Engineer: The target is a cytochrome c domain-containing protein: MKTVIILLSALFLTACFDSGDAQAKEENRTKLGKATFDKNCVSCHGKDARGTSTDWKRLLPNGKYPAPPLNGTAHAWHHSPKLLLNTINNGGVKLGGWMPAFKDKLTDKEKQATLDYLHSLWPKDIQQKYDARFK
The starting minibinder is: GVFDDLDDDEYDDFDDDAFEDFLRNQVPPAVREAARDDPYLRKLLRKAARAMRDASPEERERIMRELAAYIQF

A model of the two together, with the target as the first chain:
């Protein structure tokens, strides 16, 4: 009886340990992503990526389109991971936009962590659609 | 705007040769390459190319600014 109890306890510990490690790694990437976003992106894209305008499709008085929300309420979640990463790297100026390039300001880890953070902000159904399309 | 009626299921029959010329001549290489695997991006670029055909230089700048708003984040 004592030997059977010990074996069952070992199995439970192994399962809990594996789940805890995966969750901790994801939380660390999301924390890095939020820190990166708050330092580099929030001034244009708004707190919690909500945007800074009531209508991101309407020109501002200065003749520029506002930086869109990135929280799943605009178009970012339609774009492939490859295009989202390109947008961080190269910005929008070559297309006639005004987002700056970050390829020389952020590491690959920080850029990916930013995308992971943004994904975590999206409603569950949007996350699921995105993951089914691209993951 | 040019992109107000985007729908993933909408078919655009814009001329393929004119579209490829637009991609080659007016789209940054990294965006053109990303479009190979991004149907939403291809739809945006095709609508931009169609709108460019009859556009004045000033309207082309407006179209590109609007396109950038749908591509950049």
């Amino acid at each position: 009886m004592k030997t059977v109890i010990i074996l069952l306890s070992a199995l439970f510990l192994t399962a809990c340990f594996d789940s805890g490690d995966a969750q901790a790694k994801e939380e660390n990437r999301t924390k890095l992503g939020k820190a990166t976003f708050d330092k580099n992106c929030v001034s244009c894209h708004g707190k919690d990526a909500r945007g800074t305008s009531t209508d991101w499709k309407r020109l501002l008085p200065n003749g520029k389109y506002p930086a869109p929300p990135l929280n799943g309420t605009a178009h970012a979640w339609h774009h492939s991971p490859k295009l989202l990463l390109n947008t961080i790297n190269n910005g929008g100026v070559k297309l006639g936009g005004w987002m700056p390039a970050f390829k020389d300001k952020l590491t690959d880890k920080e850029k990916q962590a930013t995308l992971d953070y943004l994904h975590s902000l999206w409603p569950k159904d949007i996350q699921q659609k995105y993951d089914a399309r691209f993951k | 705007g040019v992109f107000d009626d985007l729908d993933d299921d909408e078919y655009d029959d814009f001329d393929d040769d004119a579209f490829e010329d637009f991609l080659r001549n007016q789209v940054p290489p990294a965006v053109r390459e990303a479009a190979r695997d991004d149907p939403y991006l291809r739809k945006l670029l095709r609508k931009a190319a169609r709108a460019m055909r009859d556009a004045s230089p000033e309207e082309r700048e407006r179209i590109m600014r609007e396109l950038a708003a749908y591509i950049q984040f």

Analyst: All structures and binding changes here are a computational model's predictions, not observations.

Engineer: Take E33W. The binder's Glu33, in helix 2, forms a salt bridge with the target's Lys82.

Analyst: Predicted affinity is about the same. Trp33 rests against Lys82 instead, suggesting that this charge pair is dispensable.

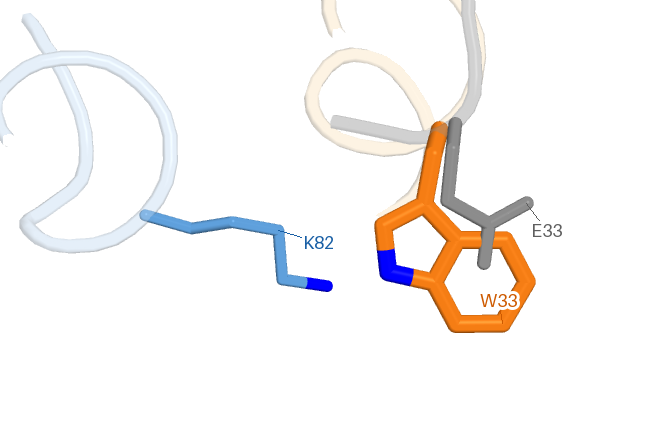
E33W beside the target's Lys82, with the old side chain gray, the new one orange and target residues blue. In every panel, a dashed line is a polar contact in that particular model; only those that persist from model to model count as bonds in the text.

Engineer: What about E66W? Glu66, in the binder's helix 4, lies against the target's Tyr65.

Analyst: Predicted affinity falls, and no reliable binding arrangement emerges. The indole may be too bulky here.

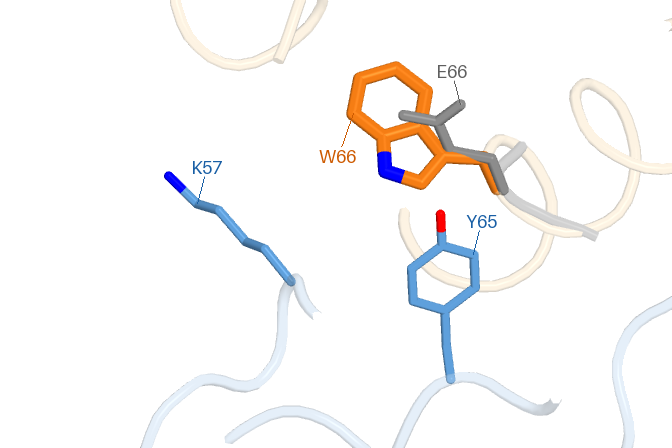
E66W with the target's Lys57 and Tyr65.

Engineer: And V31A + D38Y + Y70H? Binder Val31 grazes target Asn86 and Leu95, and Asp38 hydrogen-bonds to target Ser80. Binder Tyr70 contacts the target's Trp56, His75 and His79.

Analyst: Predicted affinity falls sharply, with the binder's placement uncertain. The blame cannot be divided among these substitutions.

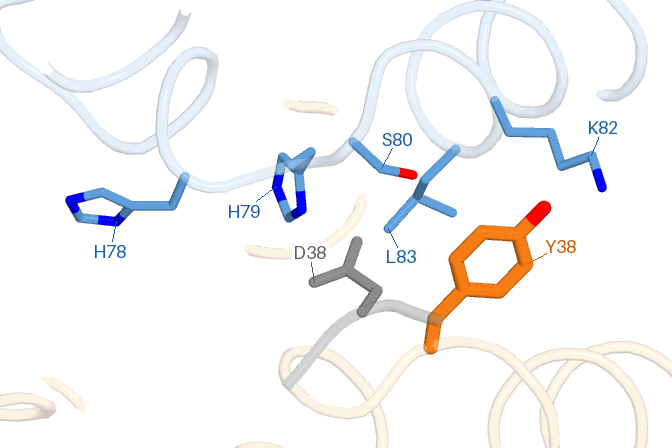
D38Y with the target's His78, His79, Ser80, Lys82 and Leu83.

Engineer: What does D37E do? Asp37, in a binder loop, pairs with the charge on target Lys82.

Analyst: It leaves predicted affinity essentially level. The longer glutamate touches Lys82 without a salt bridge, so that pairing also seems to matter little.

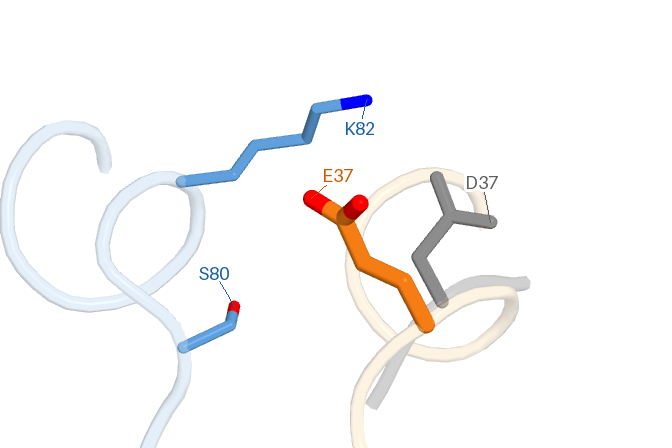
D37E near the target's Ser80 and Lys82.

Engineer: Next is D38N + R65K. Binder Asp38 bonds to target Ser80, while Arg65, in helix 4, skims target Gly63, Tyr65, Leu95 and Gly96.

Analyst: Predicted affinity hardly moves. Asn38 hydrogen-bonds to the target's Arg133 and His78 backbone, and Lys65 to its Gly63 backbone. These may offset the contacts lost with target Ser80, Lys82 and Leu83. The starting design stays.

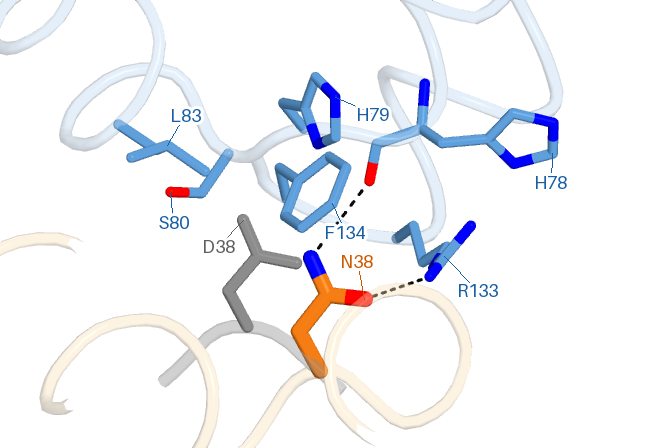
D38N among the target's His78, His79, Ser80, Leu83, Arg133 and Phe134.

Engineer: And A30L? The binder's Ala30, in helix 2, brushes target Asn86 and Asn90.

Analyst: Predicted affinity falls. Leu30 settles against Asn86, but binder Phe73 loses target Leu115 and Leu118. A larger hydrophobic group may sit poorly beside these polar residues.

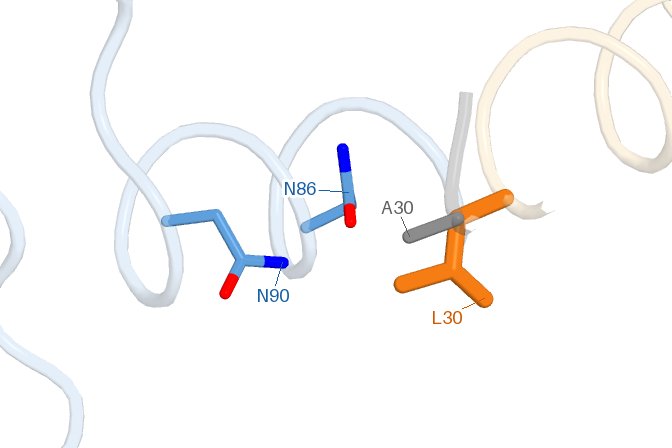
A30L with the target's Asn86 and Asn90.

Engineer: Consider Y40E + R65V + E66D. Tyr40, in the binder's helix 3, lies against target His75, His78 and His79, hydrogen-bonding to His75. Binder Arg65 and Glu66 sit by target Tyr65.

Analyst: Predicted affinity falls steeply, and the model finds no dependable fit. Losing the ring against the histidines could contribute, as could valine and aspartate being poor helix formers.

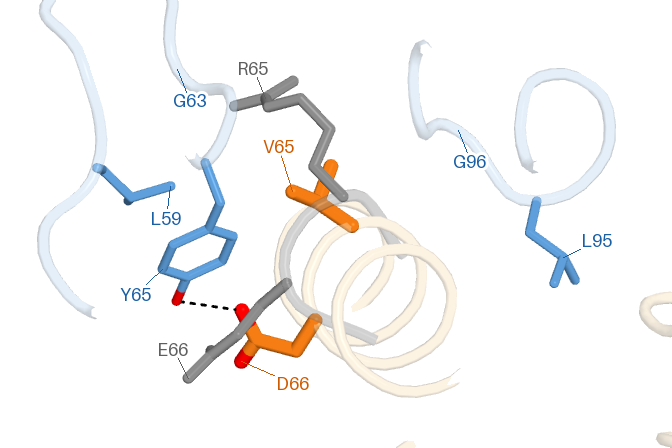
R65V + E66D near the target's Leu59, Gly63, Tyr65, Leu95 and Gly96.

Engineer: How about L41W? Leu41, also in helix 3, touches the target's Leu83.

Analyst: Predicted affinity rises, making this the best design so far. Trp41 spans target His79, Leu83 and Leu95, and its broad ring probably covers that largely nonpolar patch better. The binder shifts, bringing its Asp4 to target Lys57 and its Asp8 to target His78 and Arg133.

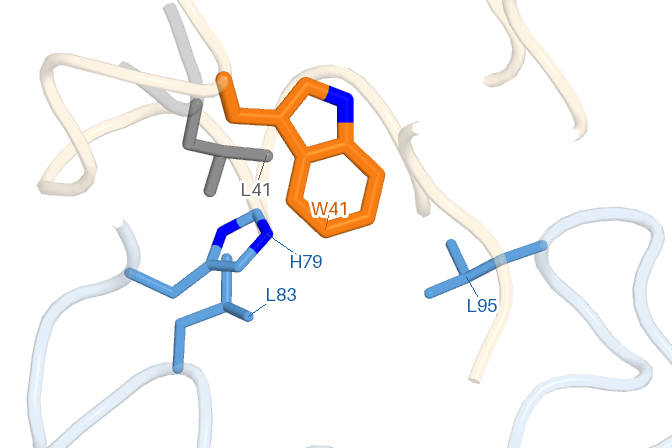
L41W with the target's His79, Leu83 and Leu95.

Engineer: On that design, what about Q72T? Gln72, in the binder's closing loop, contacts target Gly97 and hydrogen-bonds with target His75 and Gly96.

Analyst: Predicted affinity falls. Thr72 only grazes Gly97, and the hydrogen bonds disappear. Threonine likely lacks glutamine's reach.

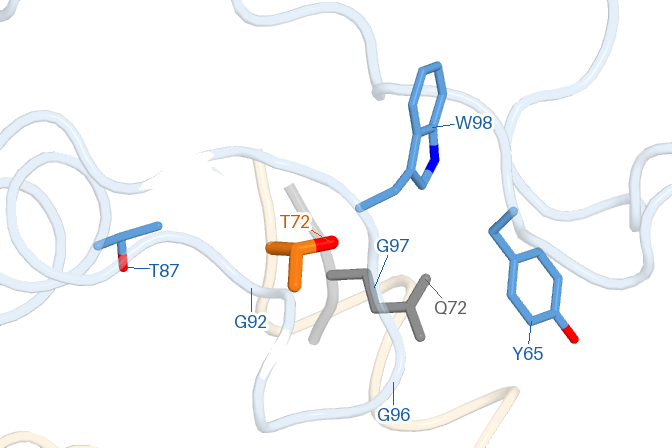
Q72T among the target's Tyr65, Thr87, Gly92, Gly96, Gly97 and Trp98.

Engineer: And W41D + I71Q? Binder Trp41 covers target His79, Leu83 and Leu95, while Ile71, in helix 4, brushes target His75 and Leu95.

Analyst: There is a large fall in predicted affinity, and no trustworthy complex. Both substitutions put polar groups near target leucines, plausibly a poor match, though neither is tested alone.

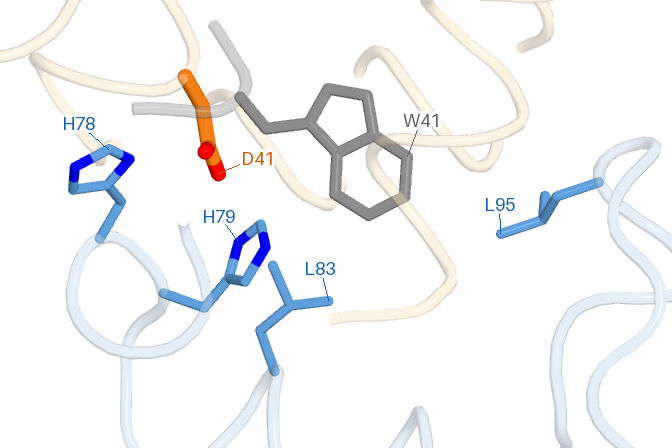
W41D with the target's His78, His79, Leu83 and Leu95.

Engineer: Then D8E + I71L. Asp8, in the binder's opening loop, hydrogen-bonds to target His78 and forms a salt bridge with target Arg133. Ile71 has only those light contacts.

Analyst: Predicted affinity rises, and both substitutions carry forward. Glu8 keeps both bonds, and Leu71 just reaches target Leu95. Binder Ala69 gains target Lys57, while Gln72 trades target Gly96 and Gly97 for Tyr65. These exchanges don't clearly explain the gain.

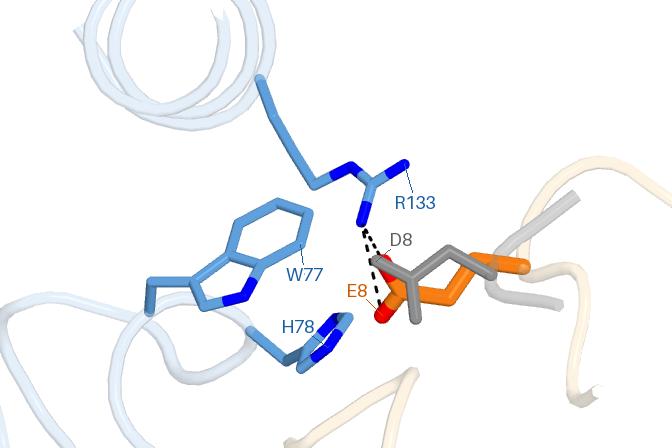
D8E with the target's Trp77, His78 and Arg133.

Engineer: What about R62E + L67A + F73I? Arg62 and Leu67, in helix 4, make no lasting target contact. The binder's terminal Phe73 sits among target His75, Ala76, His79, Leu83, Leu84 and Thr87.

Analyst: Predicted affinity rises, so this becomes the best design so far. Ile73 keeps His79, Leu84 and Thr87, while Glu62 and Ala67 stay clear of the target. Binder Asp7 replaces Glu8 at target His78, Arg65 reaches target Leu59, and Gln72 bonds to the target's Tyr65 backbone. A smaller terminal side chain may let the neighbors settle, but no substitution is isolated.

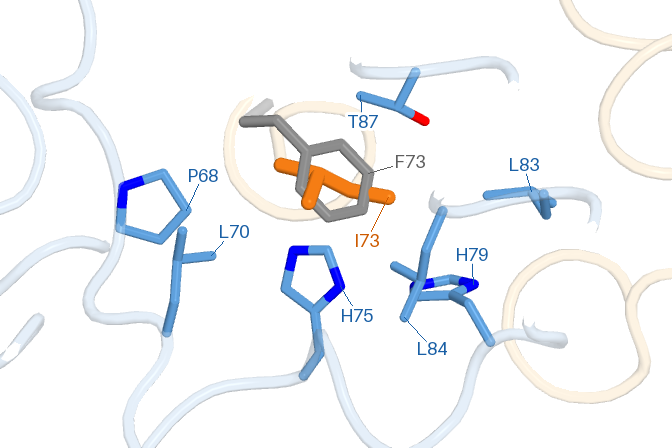
F73I among the target's Pro68, Leu70, His75, His79, Leu83, Leu84 and Thr87.

Engineer: Next, V31A + K43A + K47L. Val31, in the binder's helix 2, now rests on target Leu95. The lysines, in helix 3, have no consistent target partner.

Analyst: Predicted affinity falls a long way. Ala31 scarcely reaches Leu95, and the binder moves, its Ala34 leaving Leu95 and its Trp41 leaving target His79. Looser packing on Leu95 is one possible cause.

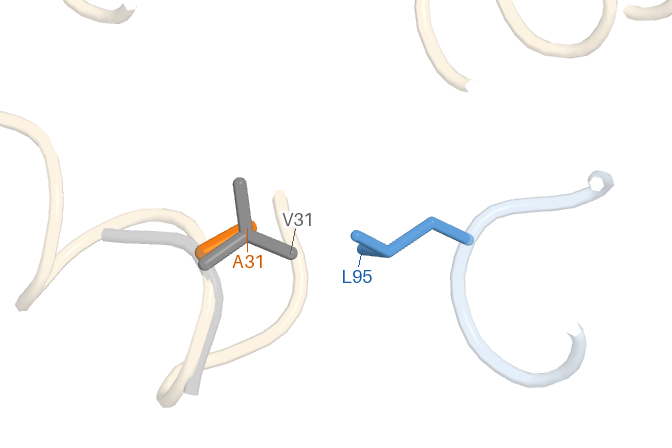
V31A by the target's Leu95, with the old binder laid onto the new pose.

Engineer: And V31A + M52Y? That changes the same valine on Leu95, plus helix 3's Met52, which holds no target contact.

Analyst: Again predicted affinity falls sharply. Neither new residue engages the target, and the shifted binder loses its Ala34 contact with Leu95. The shared V31A is a suspect.

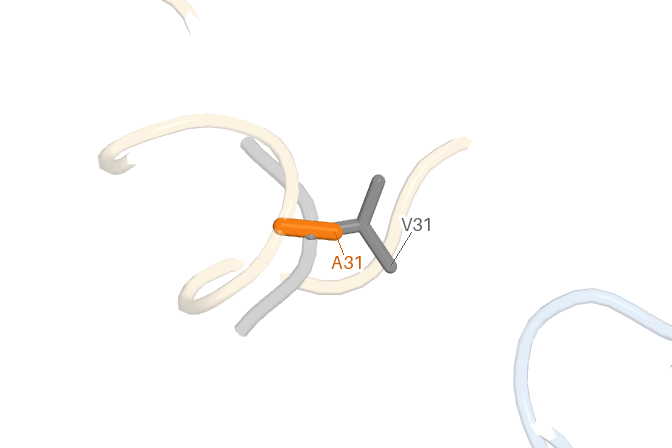
V31A with the old binder laid onto the new pose, and no target residue close enough to draw.

Engineer: What does M52Y do alone, given that Met52 sits off the interface?

Analyst: Predicted affinity is practically unchanged, and the variant is not adopted. Tyr52 also stays off the target, which points to V31A in the previous fall.

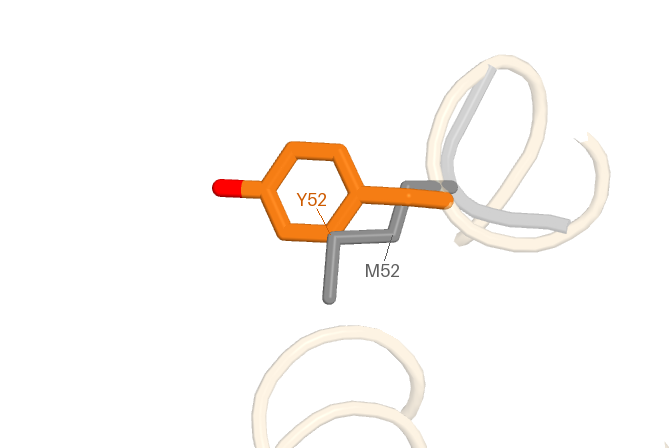
M52Y, with no target residue close enough to draw.

Engineer: How about Q72W? Binder Gln72 now hydrogen-bonds to target Trp98 and the backbone of target Tyr65 and Pro66, and through its own backbone to target His75.

Analyst: Predicted affinity falls. Trp72 lies along target Tyr65 through Pro68, plus Trp98 and Met99, but loses the bonds to Pro66 and Trp98. Extra surface apparently cannot replace a slender amide that both donates and accepts hydrogen bonds.

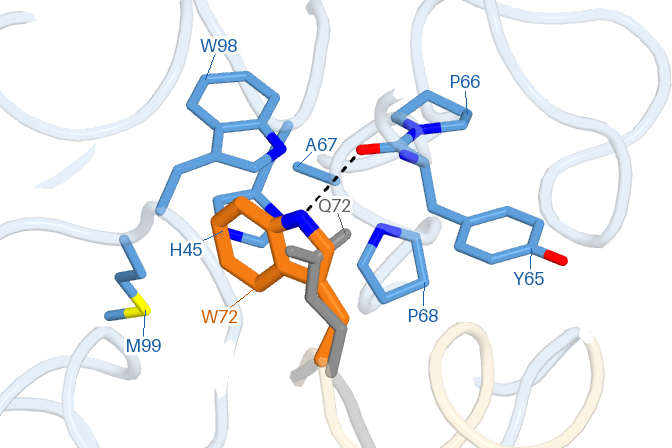
Q72W among the target's His45, Tyr65, Pro66, Ala67, Pro68, Trp98 and Met99.

Engineer: And D38S + R65L? Binder Asp38 now bonds to target His79 and touches Leu83. Arg65 lies on target Leu59, its backbone bonding to target Tyr65.

Analyst: The fall in predicted affinity is large. Leu65 preserves both contacts, whereas Ser38 only skims His79 and Leu83. That suggests the lost hydrogen bond matters, though removing arginine's charge could too.

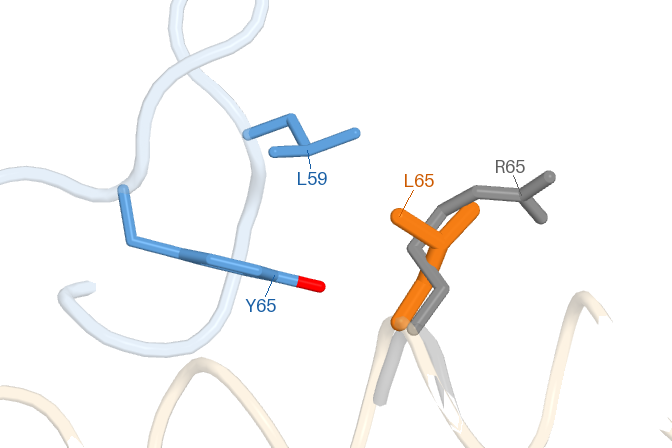
R65L with the target's Leu59 and Tyr65.

Engineer: Consider A34S + R65M + Q72S. Ala34, in the binder's helix 2, touches target Leu95. Arg65 contacts target Leu59 and Tyr65, and Gln72 has the hydrogen bonds just described.

Analyst: Predicted affinity falls heavily. The binder repositions, putting Ser34 on target Leu83, Met65 on target Tyr65 and Gly96, and Ser72 on target Ala76 and Leu84. Losing glutamine's bonds probably contributes, but the effects are entangled.

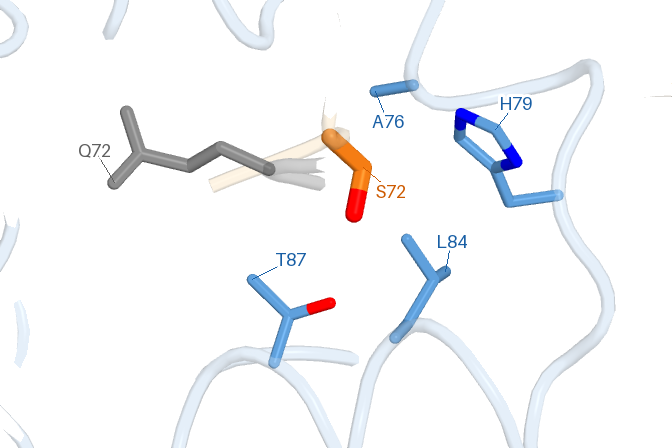
Q72S near the target's Ala76, His79, Leu84 and Thr87, with the old binder laid onto the new pose.

Engineer: What about V31A alone, shortening the valine against target Leu95?

Analyst: Predicted affinity falls sharply. Ala31 makes only glancing contact with Leu95, so valine's branched side chain seems important there. This substitution could by itself account for the large falls in the recent variants containing it.

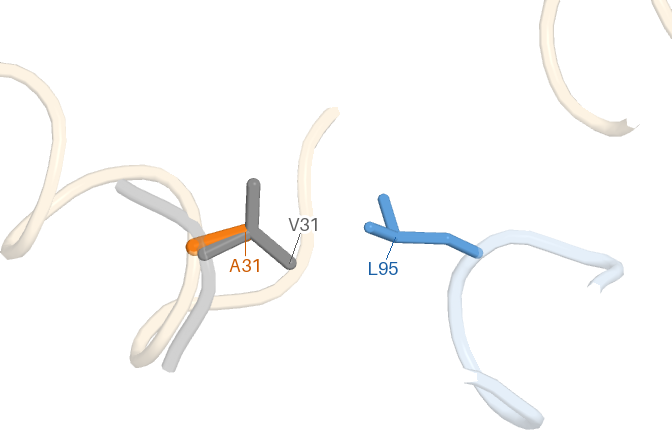
V31A beside the target's Leu95, with the old binder laid onto the new pose.

Engineer: Which design comes out best overall?

Analyst: The one carrying D8E + L41W + R62E + L67A + I71L + F73I. Its predicted affinity is far above the start's, and its interface is modelled with confidence. Its sequence is: GVFDDLDEDEYDDFDDDAFEDFLRNQVPPAVREAARDDPYWRKLLRKAARAMRDASPEEREEIMREAAAYLQI

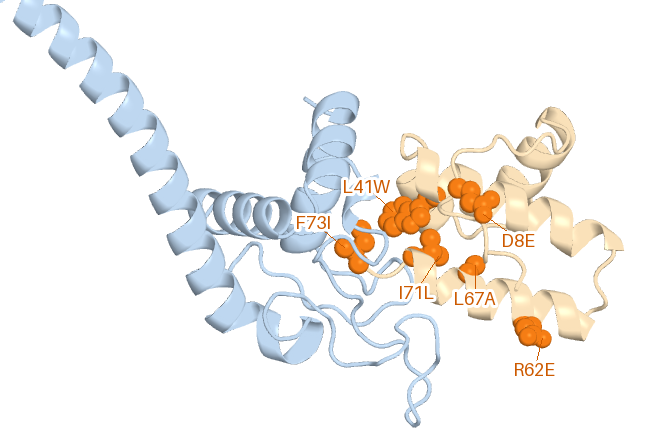
The final complex, with the target pale blue, the binder pale orange and side chains that differ from the start as orange spheres.

Engineer: What does this target want from a binder?

Analyst: The predictions favor hydrophobic cover for the target's His79, Leu83 and Leu95, with a broad aromatic at binder position 41 and valine at 31. They also favor glutamine at 72, bonding to target Tyr65, Pro66 and Trp98. Single substitutions support all three.

With less direct evidence, they favor keeping binder Tyr40 against the target's histidines, Asp38 at target His79, Tyr70 by target Trp56 and Lys57, and Ile73 against target Leu84 and Thr87. Binder Ala34 adds to the cover on Leu95, and Arg65, Ala68 and Ala69 flank target Tyr65. Individual salt bridges to target Lys82 appear optional, and binder position 52 tolerates tyrosine.

They argue against shrinking Val31, replacing Gln72 with something short or bulky, and probably placing polar groups at 41 and 71 together. Added bulk at binder positions 30 and 66 also lowers predicted affinity, at least in the starting design.